User: A proline in a loop, close in sequence to a tryptophan, marks the site on this target, the (S)-ureidoglycine aminohydrolase cupin domain-containing protein from Pseudomonadota. The binder is an antibody Fv.

Target: MTTPIMKSPLAITDLVDWGVIPTMIEGESRTSGKLLHKGPEGRSECGLWVCTPGKWHCHVTGDEFCHFLEGRCTYVHESGEVIEIEPDTAAFFPQDWKGVCTVHETIKKVYMIR

Starting design: VH: QVQLKQSDAELVKPGASVKISCKASGYILIEGMTHWVKQKPEQGLDWIGYIVTDFDQKKYNEKFKDKVTLTADKSSSTASMHLNSLTSEDSAVYFCKRAFPGSDYWGQGTTLTVSS VL: DILMTQSHKFMSTSVGDRVSITCKASQDTTQGQAWYQQKPGRSPKVLIYSQEIQDTGVPDRFTGSGSGTDFTLTISNVQSEDLTDYFCQQSDNTDLTFGVGTKLELK

Computed backbone of the complex, before any changes:
């Protein structure tokens, strides 16, 4: 067993197509990524994720820590809370966080969800 | 490890309706699309449509929009496909599948036989 | 709609051979393309996704290649268990489109 590492995640461009967001409100957001690790029984995962501009219904199904390396987006929680994301922003989304994400400039983030 | 368990094979008469279910078990970390696919004997795969349980968002292949209705129940982790006005052309194996990045899960298939 | 064309419905080969199965999309969606294997009475199983990425546990003898509209699944050193059906699949946003399949059979 070796410890998985991801060096220079901002510079990574050999991303795997992870499909389009199926819950679009406006536009057409395409996602891509690179998996770093998937935990036992699929109960957690971490990696790199990219999402192109668009507005979509967002449901964060687990506790998610993420660090946005580039891009700009706005999250609006169903309570009305507004979260503005810019490069070098860290965020934590508790399980079942629901709202709307508007991606203004393609975002790239490292994440851990469990 | 997610497993998809589909309802048992069905033998029905022309004109009837049928419900095929697809229940997910195991830990689901990320919700996604549940797709439905039709396969006639010795033939390829026809995409029917998808549903996203969390938002009751769905889309149908135009070929099937008048034949199929998709529903889902998040509390039981079950997606269902309703087929109406059955004819012999509807006899096939029907699969549900869930796709995640790096993960692809298929149900075991449900054989539908419409006998005249 | 995107059409996926597999030009050969049947291909004959021998154990130990190298065989290439081809697939052509009617237009370039710039989205992921996949190859599935299906054995009789079983569900399809993904071998390759995003044109060239092997799924976990897939033997190294299965390789995918191609870009744009032209895609190839290559099986090196064919084994007897490989003599079955192969389908190409392309995503068009949320829609899935499958080729009609290629059956690989013993010469």

How do they meet?

Expert: Heavy-chain M33, Y50 and V52 and light-chain T94 gather around that proline, target P22, with each chain numbered sequentially. All structures and binding outcomes here are computed, not measured.

User: Heavy-chain D54 hydrogen-bonds to target H59, and the light-chain G32 backbone to target D17. Is heavy-chain D54->I with light-chain G32->L an improvement or a regression?

Expert: A large predicted regression from the starting design. No reliable pose emerges. Losing the bond to target H59 may matter, but either change could be responsible.

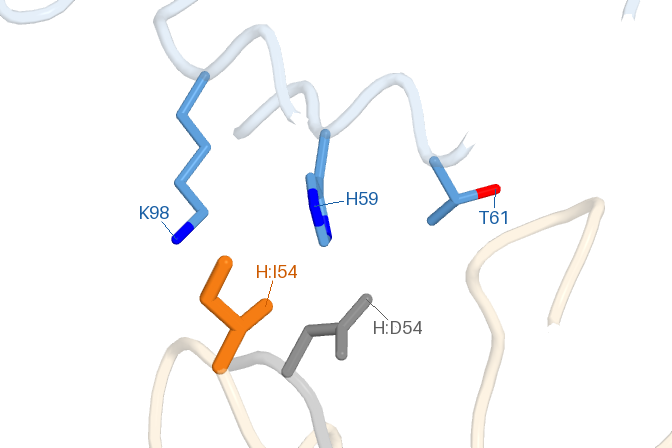
Heavy-chain D54->I beside target H59, T61 and K98, with the old side chain gray, the new one orange and target residues blue. In every panel, a dashed line is a polar contact in that particular model; the description keeps to bonds found in a majority of the models.

User: Should light-chain G32->S, at that same contact with target D17, be avoided?

Expert: No, it boosts predicted binding and becomes the running best. Serine keeps the backbone bond and also rests against target D17, probably filling a little space that glycine leaves empty.

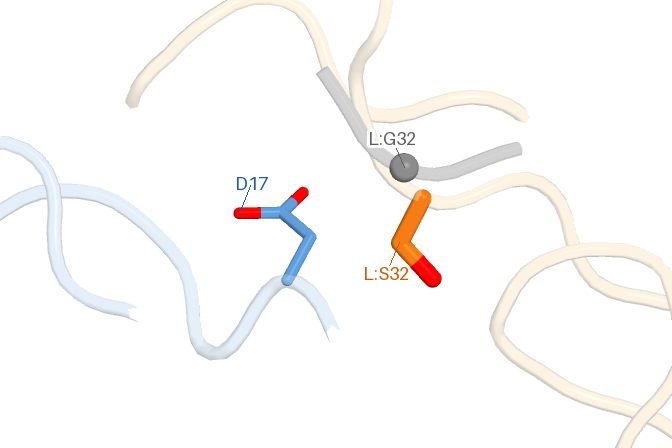
Light-chain G32->S beside target D17.

User: Light-chain T94 lies against target P22. True or false: T94->L makes a weaker binder.

Expert: True, it is predicted to be much weaker. Leucine reaches target V20 as well as P22, but hydrogen bonds to target K38 and R30 disappear elsewhere. Its bulk may nudge the antibody out of position.

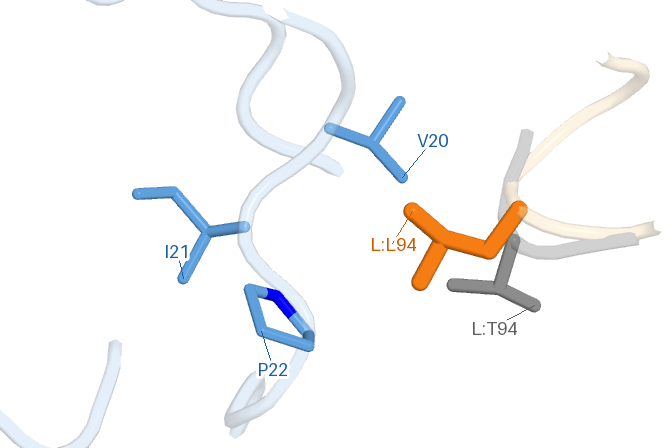
Light-chain T94->L near target V20, I21 and P22.

User: Heavy-chain I30 grazes target E45 and T61, and heavy-chain G102 grazes target K38. Light-chain Q31 touches target R30, while light-chain N93 touches target V20 and bonds to E28. Do heavy-chain I30->G and G102->D with light-chain Q31->K and N93->T outperform the running best?

Expert: No, the design underperforms badly in prediction. With no dependable pose, the contacts cannot explain why.

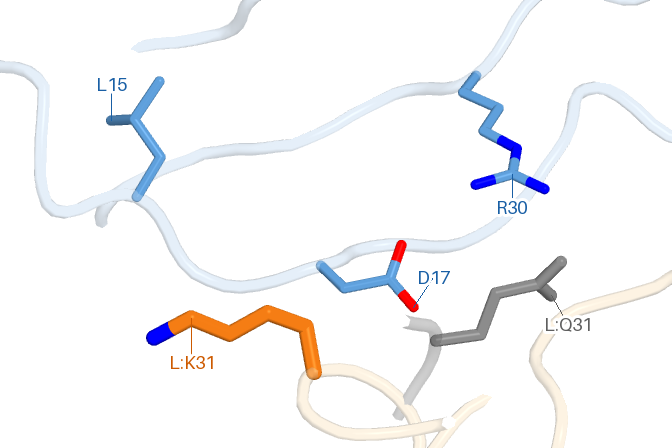
Light-chain Q31->K laid onto the earlier pose, near target L15, D17 and R30.

User: Heavy-chain L29 nestles among target R43, S44, E45, I113 and R114, and heavy-chain F55 against target T23, H57 and H59. Light-chain Q31 meets target R30, and light-chain S50 brushes target V16 and D17. Do heavy-chain L29->I and F55->R with light-chain Q31->R and S50->N make association less stable?

Expert: Yes, modelled association is far less stable, and the placement is uncertain. Arginine beside target R30 might be repelled, though no change is isolated.

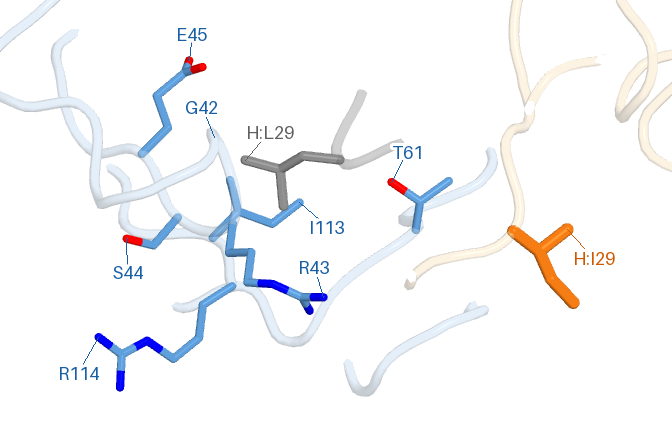
Heavy-chain L29->I laid onto the earlier pose, near target R43, S44, E45 and I113.

User: Heavy-chain Y50 skims target P22, and heavy-chain D54 pairs with target H59 and K98. Light-chain I53 and T94 touch target V16 and P22, respectively. Are heavy-chain Y50->N and D54->H with light-chain I53->L and T94->L an improvement or a regression?

Expert: A large predicted regression, without a trustworthy pose. Light-chain T94->L already hurts alone, and removing the salt bridge to target K98 may compound that.

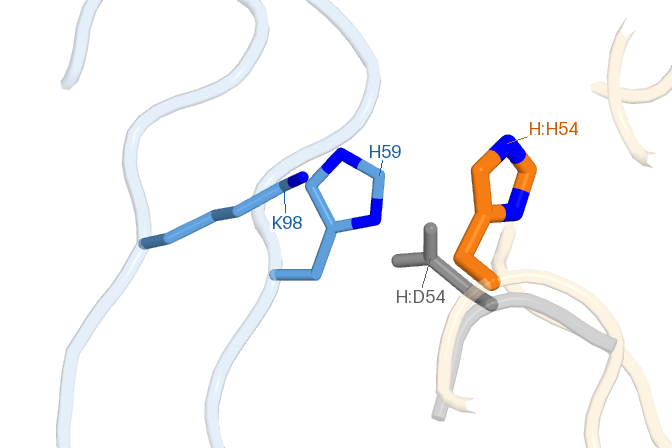
Heavy-chain D54->H beside target H59 and K98.

User: Heavy-chain Y27 leans on target R43, heavy-chain F55 on target T23, H57 and H59, and light-chain T94 on target P22. Should heavy-chain Y27->F and F55->V with light-chain T94->F be avoided?

Expert: Yes, predicted binding drops sharply, and no clear pose forms. Valine may cover the target histidines poorly, or phenylalanine may crowd the proline.

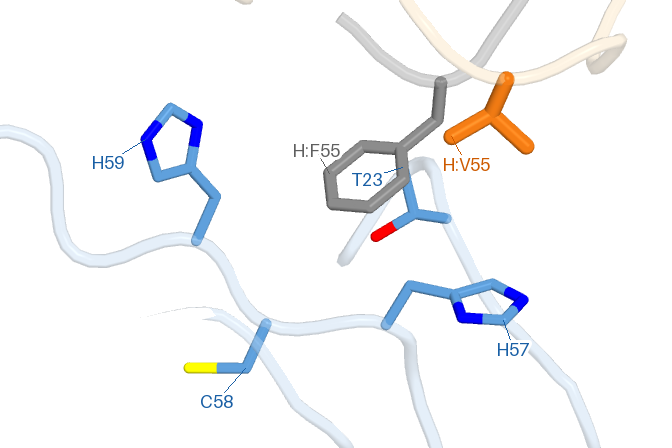
Heavy-chain F55->V laid onto the earlier pose, near target T23, H57, C58 and H59.

User: Heavy-chain G32 and F100 have no lasting target contact, and heavy-chain P101 touches target W18. True or false: heavy-chain G32->R, F100->H and P101->K weaken binding.

Expert: False, predicted binding strengthens, and all three carry forward. Heavy-chain R32 meets target T61, and heavy-chain H100 hydrogen-bonds to target E45. Heavy-chain K101 lies along target W18 and L35 and forms a salt bridge with E45. Lysine's hydrocarbon stem and positive tip plausibly suit this greasy patch beside an acid, though the credit is shared.

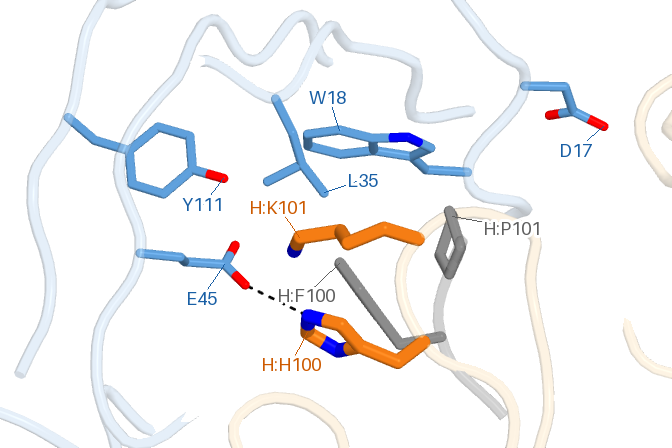
Heavy-chain P101->K and F100->H near target W18, L35, E45 and Y111.

User: Heavy-chain Y27 now lacks a steady partner, while heavy-chain Y50 bonds to the target P22 backbone and heavy-chain D54 to target H59. Do heavy-chain Y27->H, Y50->G and D54->Y outperform the running best?

Expert: No, they are predicted to fall far short. The pose is unresolved, perhaps because two hydrogen-bonding side chains are replaced together.

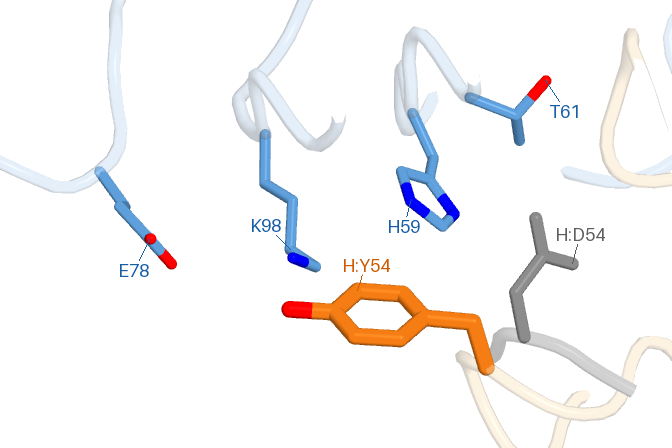
Heavy-chain D54->Y near target H59, T61, E78 and K98.

User: Light-chain D92 makes no consistent target contact. Does D92->Y destabilize the association?

Expert: Yes, computed stability falls. Tyrosine lies against target R30 and bonds to it through its backbone, but light-chain Q31 loses that arginine and light-chain S32 rearranges its bond to target D17. The trade appears unfavorable.

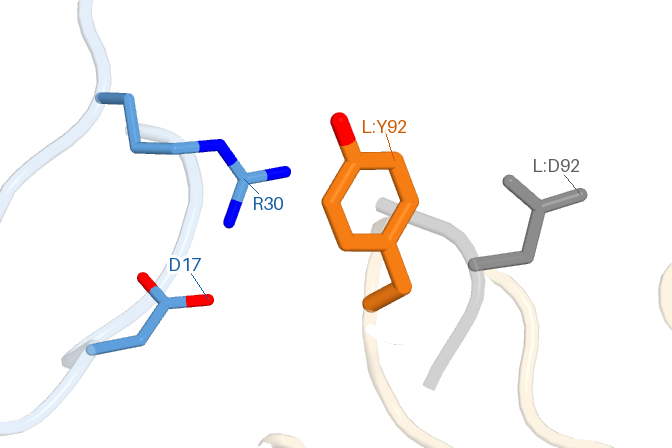
Light-chain D92->Y near target D17 and R30, with the old binder laid onto the new pose.

User: Is light-chain D92->Y together with Q31->K, replacing the glutamine that touches target R30, an improvement or a regression?

Expert: Neither; it is predicted to match the running best, which stays. Tyrosine again engages target R30, while lysine finds no steady partner. Lysine seems to offset the tyrosine's cost, possibly by easing competition for the arginine.

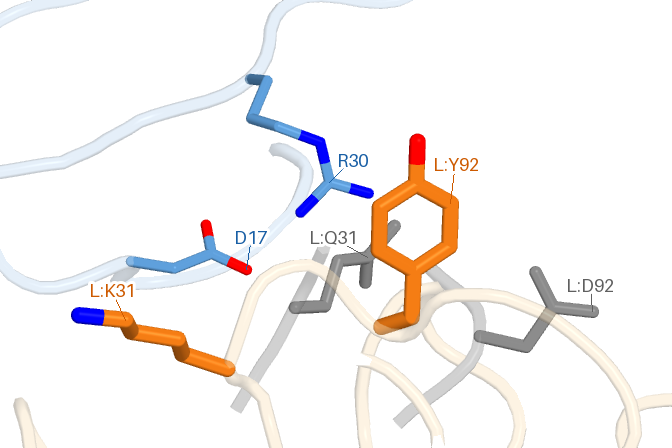
Light-chain D92->Y and Q31->K near target D17 and R30, with the old binder laid onto the new pose.

User: Heavy-chain Q57 touches target T23, and heavy-chain G102 just reaches target D17 and W18. Should heavy-chain Q57->I with G102->D be avoided?

Expert: No, predicted binding rises, and both are kept. Isoleucine retains target T23, and aspartate hydrogen-bonds to target W18 and touches L35. Heavy-chain K101 and S103 gain bonds to target Y111 and K38, respectively, suggesting a better-seated CDR-H3 loop, although either change could contribute.

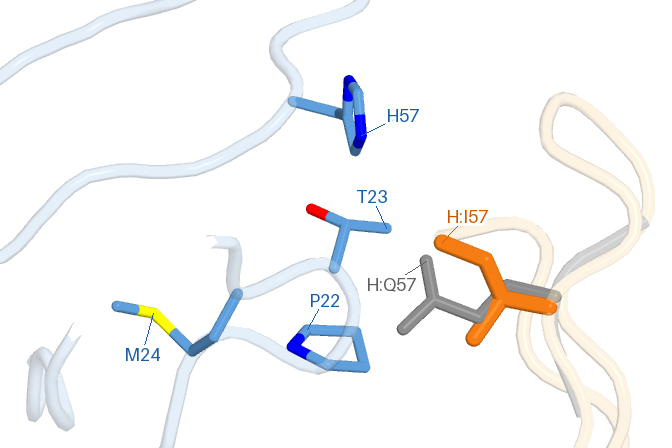
Heavy-chain Q57->I near target P22, T23, M24 and H57.

User: Light-chain D92 remains unengaged, and light-chain T94 touches target P22. True or false: D92->Y with T94->L weakens binding.

Expert: True, modelled binding is weaker. Tyrosine takes up target R30 and leucine adds target V20, but light-chain T30 and Q31 release the arginine. The new contacts apparently fail to repay those losses.

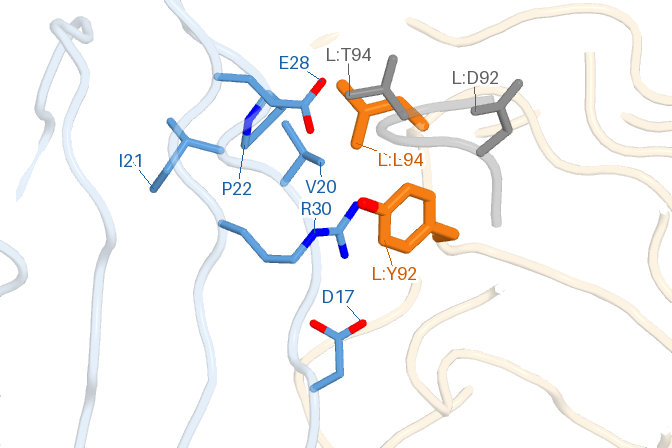
Light-chain T94->L and D92->Y near target V20, P22, E28 and R30.

User: Heavy-chain L29 contacts target R43, S44, I113 and R114, and light-chain I53 contacts target V16. Does heavy-chain L29->F with light-chain I53->V outperform the running best?

Expert: No, they are predicted to perform alike, so neither change is kept. Phenylalanine trades target R114 for T61, and valine loses target V16. The heavy-chain position seems to tolerate a larger hydrophobic group.

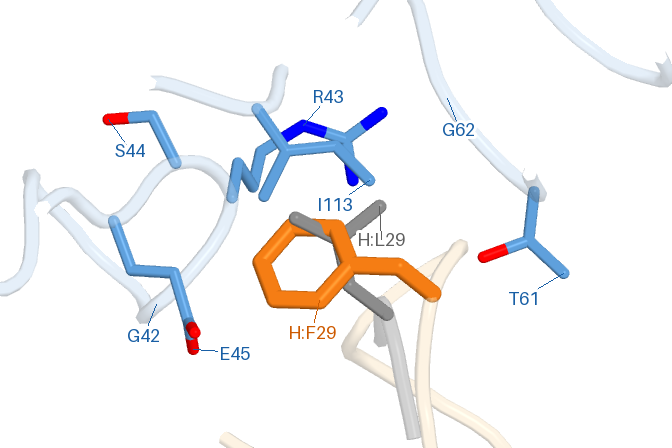
Heavy-chain L29->F near target R43, S44, T61 and I113.

User: Heavy-chain L29 occupies that same patch, while light-chain N93 touches target V20 and bonds to E28. Does heavy-chain L29->P with light-chain N93->T make association less stable?

Expert: Yes, it is expected to be less stable. Proline makes no lasting contact, and threonine keeps target V20 but drops the E28 bond. Either loss could account for it.

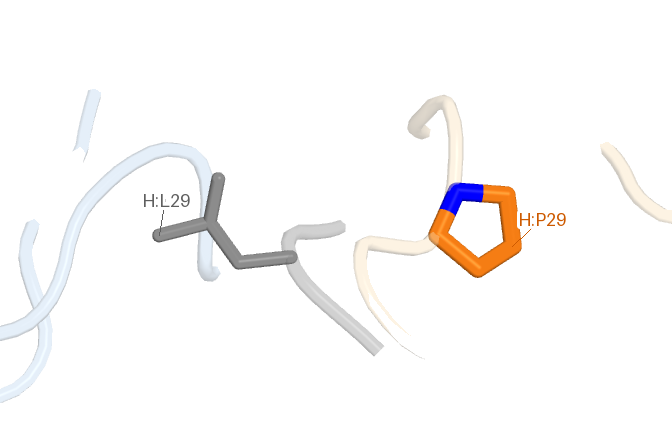
Heavy-chain L29->P, with the old binder laid onto the new pose and no target residue close enough to draw.

User: Take heavy-chain L29->D at that patch, heavy-chain D54->E at the bond to target H59, and light-chain I53->L at target V16. Improvement or regression?

Expert: A predicted regression. The new aspartate only brushes target T61, glutamate swaps the target H59 hydrogen bond for a salt bridge to K98, and leucine retains target V16. Lost hydrophobic packing around target I113 is one likely cost.

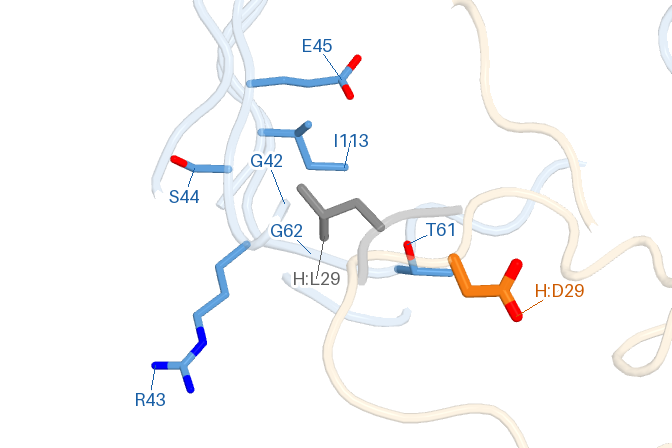
Heavy-chain L29->D near target R43, E45, T61 and I113.

User: Heavy-chain L29 still holds its patch, heavy-chain E31 skims target P22, and heavy-chain I30 and light-chain D92 lack steady contacts. Should heavy-chain L29->P, I30->G and E31->L with light-chain D92->Y be avoided?

Expert: No, predicted binding improves, making this the running best. Proline touches target R43 and I113, the glycine backbone bonds to target T61, leucine covers target P22, and tyrosine engages target R30. The proline and tyrosine both appear in losing designs, so context probably matters: glycine's flexibility may let the loop accommodate its rigid neighbor.

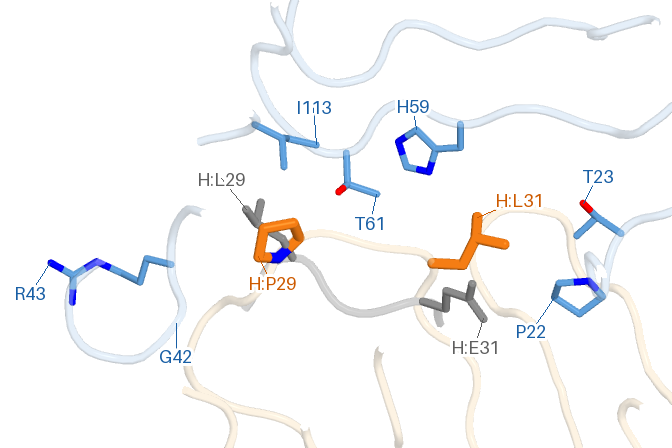
Heavy-chain L29->P and E31->L near target P22, R43, T61 and I113.

User: Heavy-chain I28 grazes target E41 and G42, heavy-chain P29 meets target R43 and I113, and heavy-chain F55 covers target T23, H57, C58 and H59. Light-chain I53 touches target V16. True or false: heavy-chain I28->N, P29->T and F55->D with light-chain I53->L weaken binding.

Expert: True, predicted binding is far weaker, and the pose shifts. Asparagine has no steady partner, the threonine backbone bonds to target T61, aspartate bonds to target H59, and leucine keeps target V16. Those polar bonds probably cannot replace the lost ring packing.

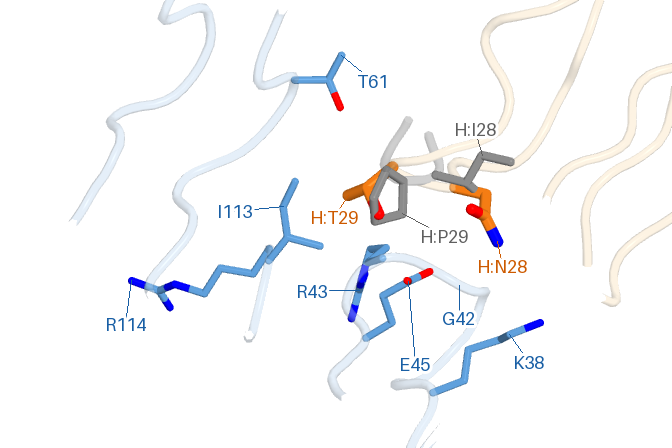
Heavy-chain P29->T and I28->N near target G42, R43, T61 and I113.

User: Which design is best overall?

Expert: The one carrying heavy-chain L29->P, I30->G, E31->L, G32->R, Q57->I, F100->H, P101->K and G102->D with light-chain G32->S and D92->Y. It is predicted to bind far better than the start, with a confidently modelled interface.

Its sequence: VH: QVQLKQSDAELVKPGASVKISCKASGYIPGLRMTHWVKQKPEQGLDWIGYIVTDFDIKKYNEKFKDKVTLTADKSSSTASMHLNSLTSEDSAVYFCKRAHKDSDYWGQGTTLTVSS VL: DILMTQSHKFMSTSVGDRVSITCKASQDTTQSQAWYQQKPGRSPKVLIYSQEIQDTGVPDRFTGSGSGTDFTLTISNVQSEDLTDYFCQQSYNTDLTFGVGTKLELK

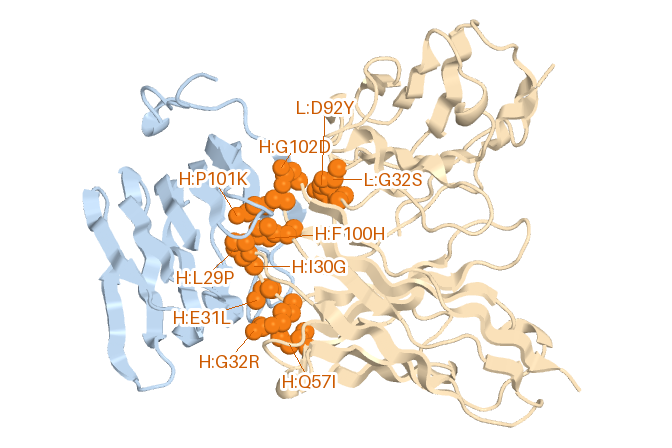
The whole final complex, with the target pale blue, the binder pale orange and side chains that differ from the start as orange spheres.

User: What does this target want from a binder?

Expert: The predictions favor hydrophobic cover over target P22 and T23, supplied by heavy-chain L31, M33, Y50, V52 and I57, with compact light-chain T94 alongside. At target H59, they favor an aromatic ring at heavy-chain 55 and a short hydrogen-bonding acid at heavy-chain 54, though both are only ever changed in combination.

They also favor complementary polar groups: heavy-chain H100 and K101 facing target E45, and heavy-chain D102 and S103 facing target K38, with the lysine's stem along target W18. Heavy-chain 29 does best as a nonpolar residue reaching target R43 and I113, and a small serine at light-chain 32 suits target D17.

They argue against bulk at light-chain 94 and against combinations that strip the heavy-chain rings at 50 or 55. Heavy-chain P29 and light-chain Y92 feature in a gain only alongside heavy-chain G30 and L31, so a new contact should be weighed against what it displaces.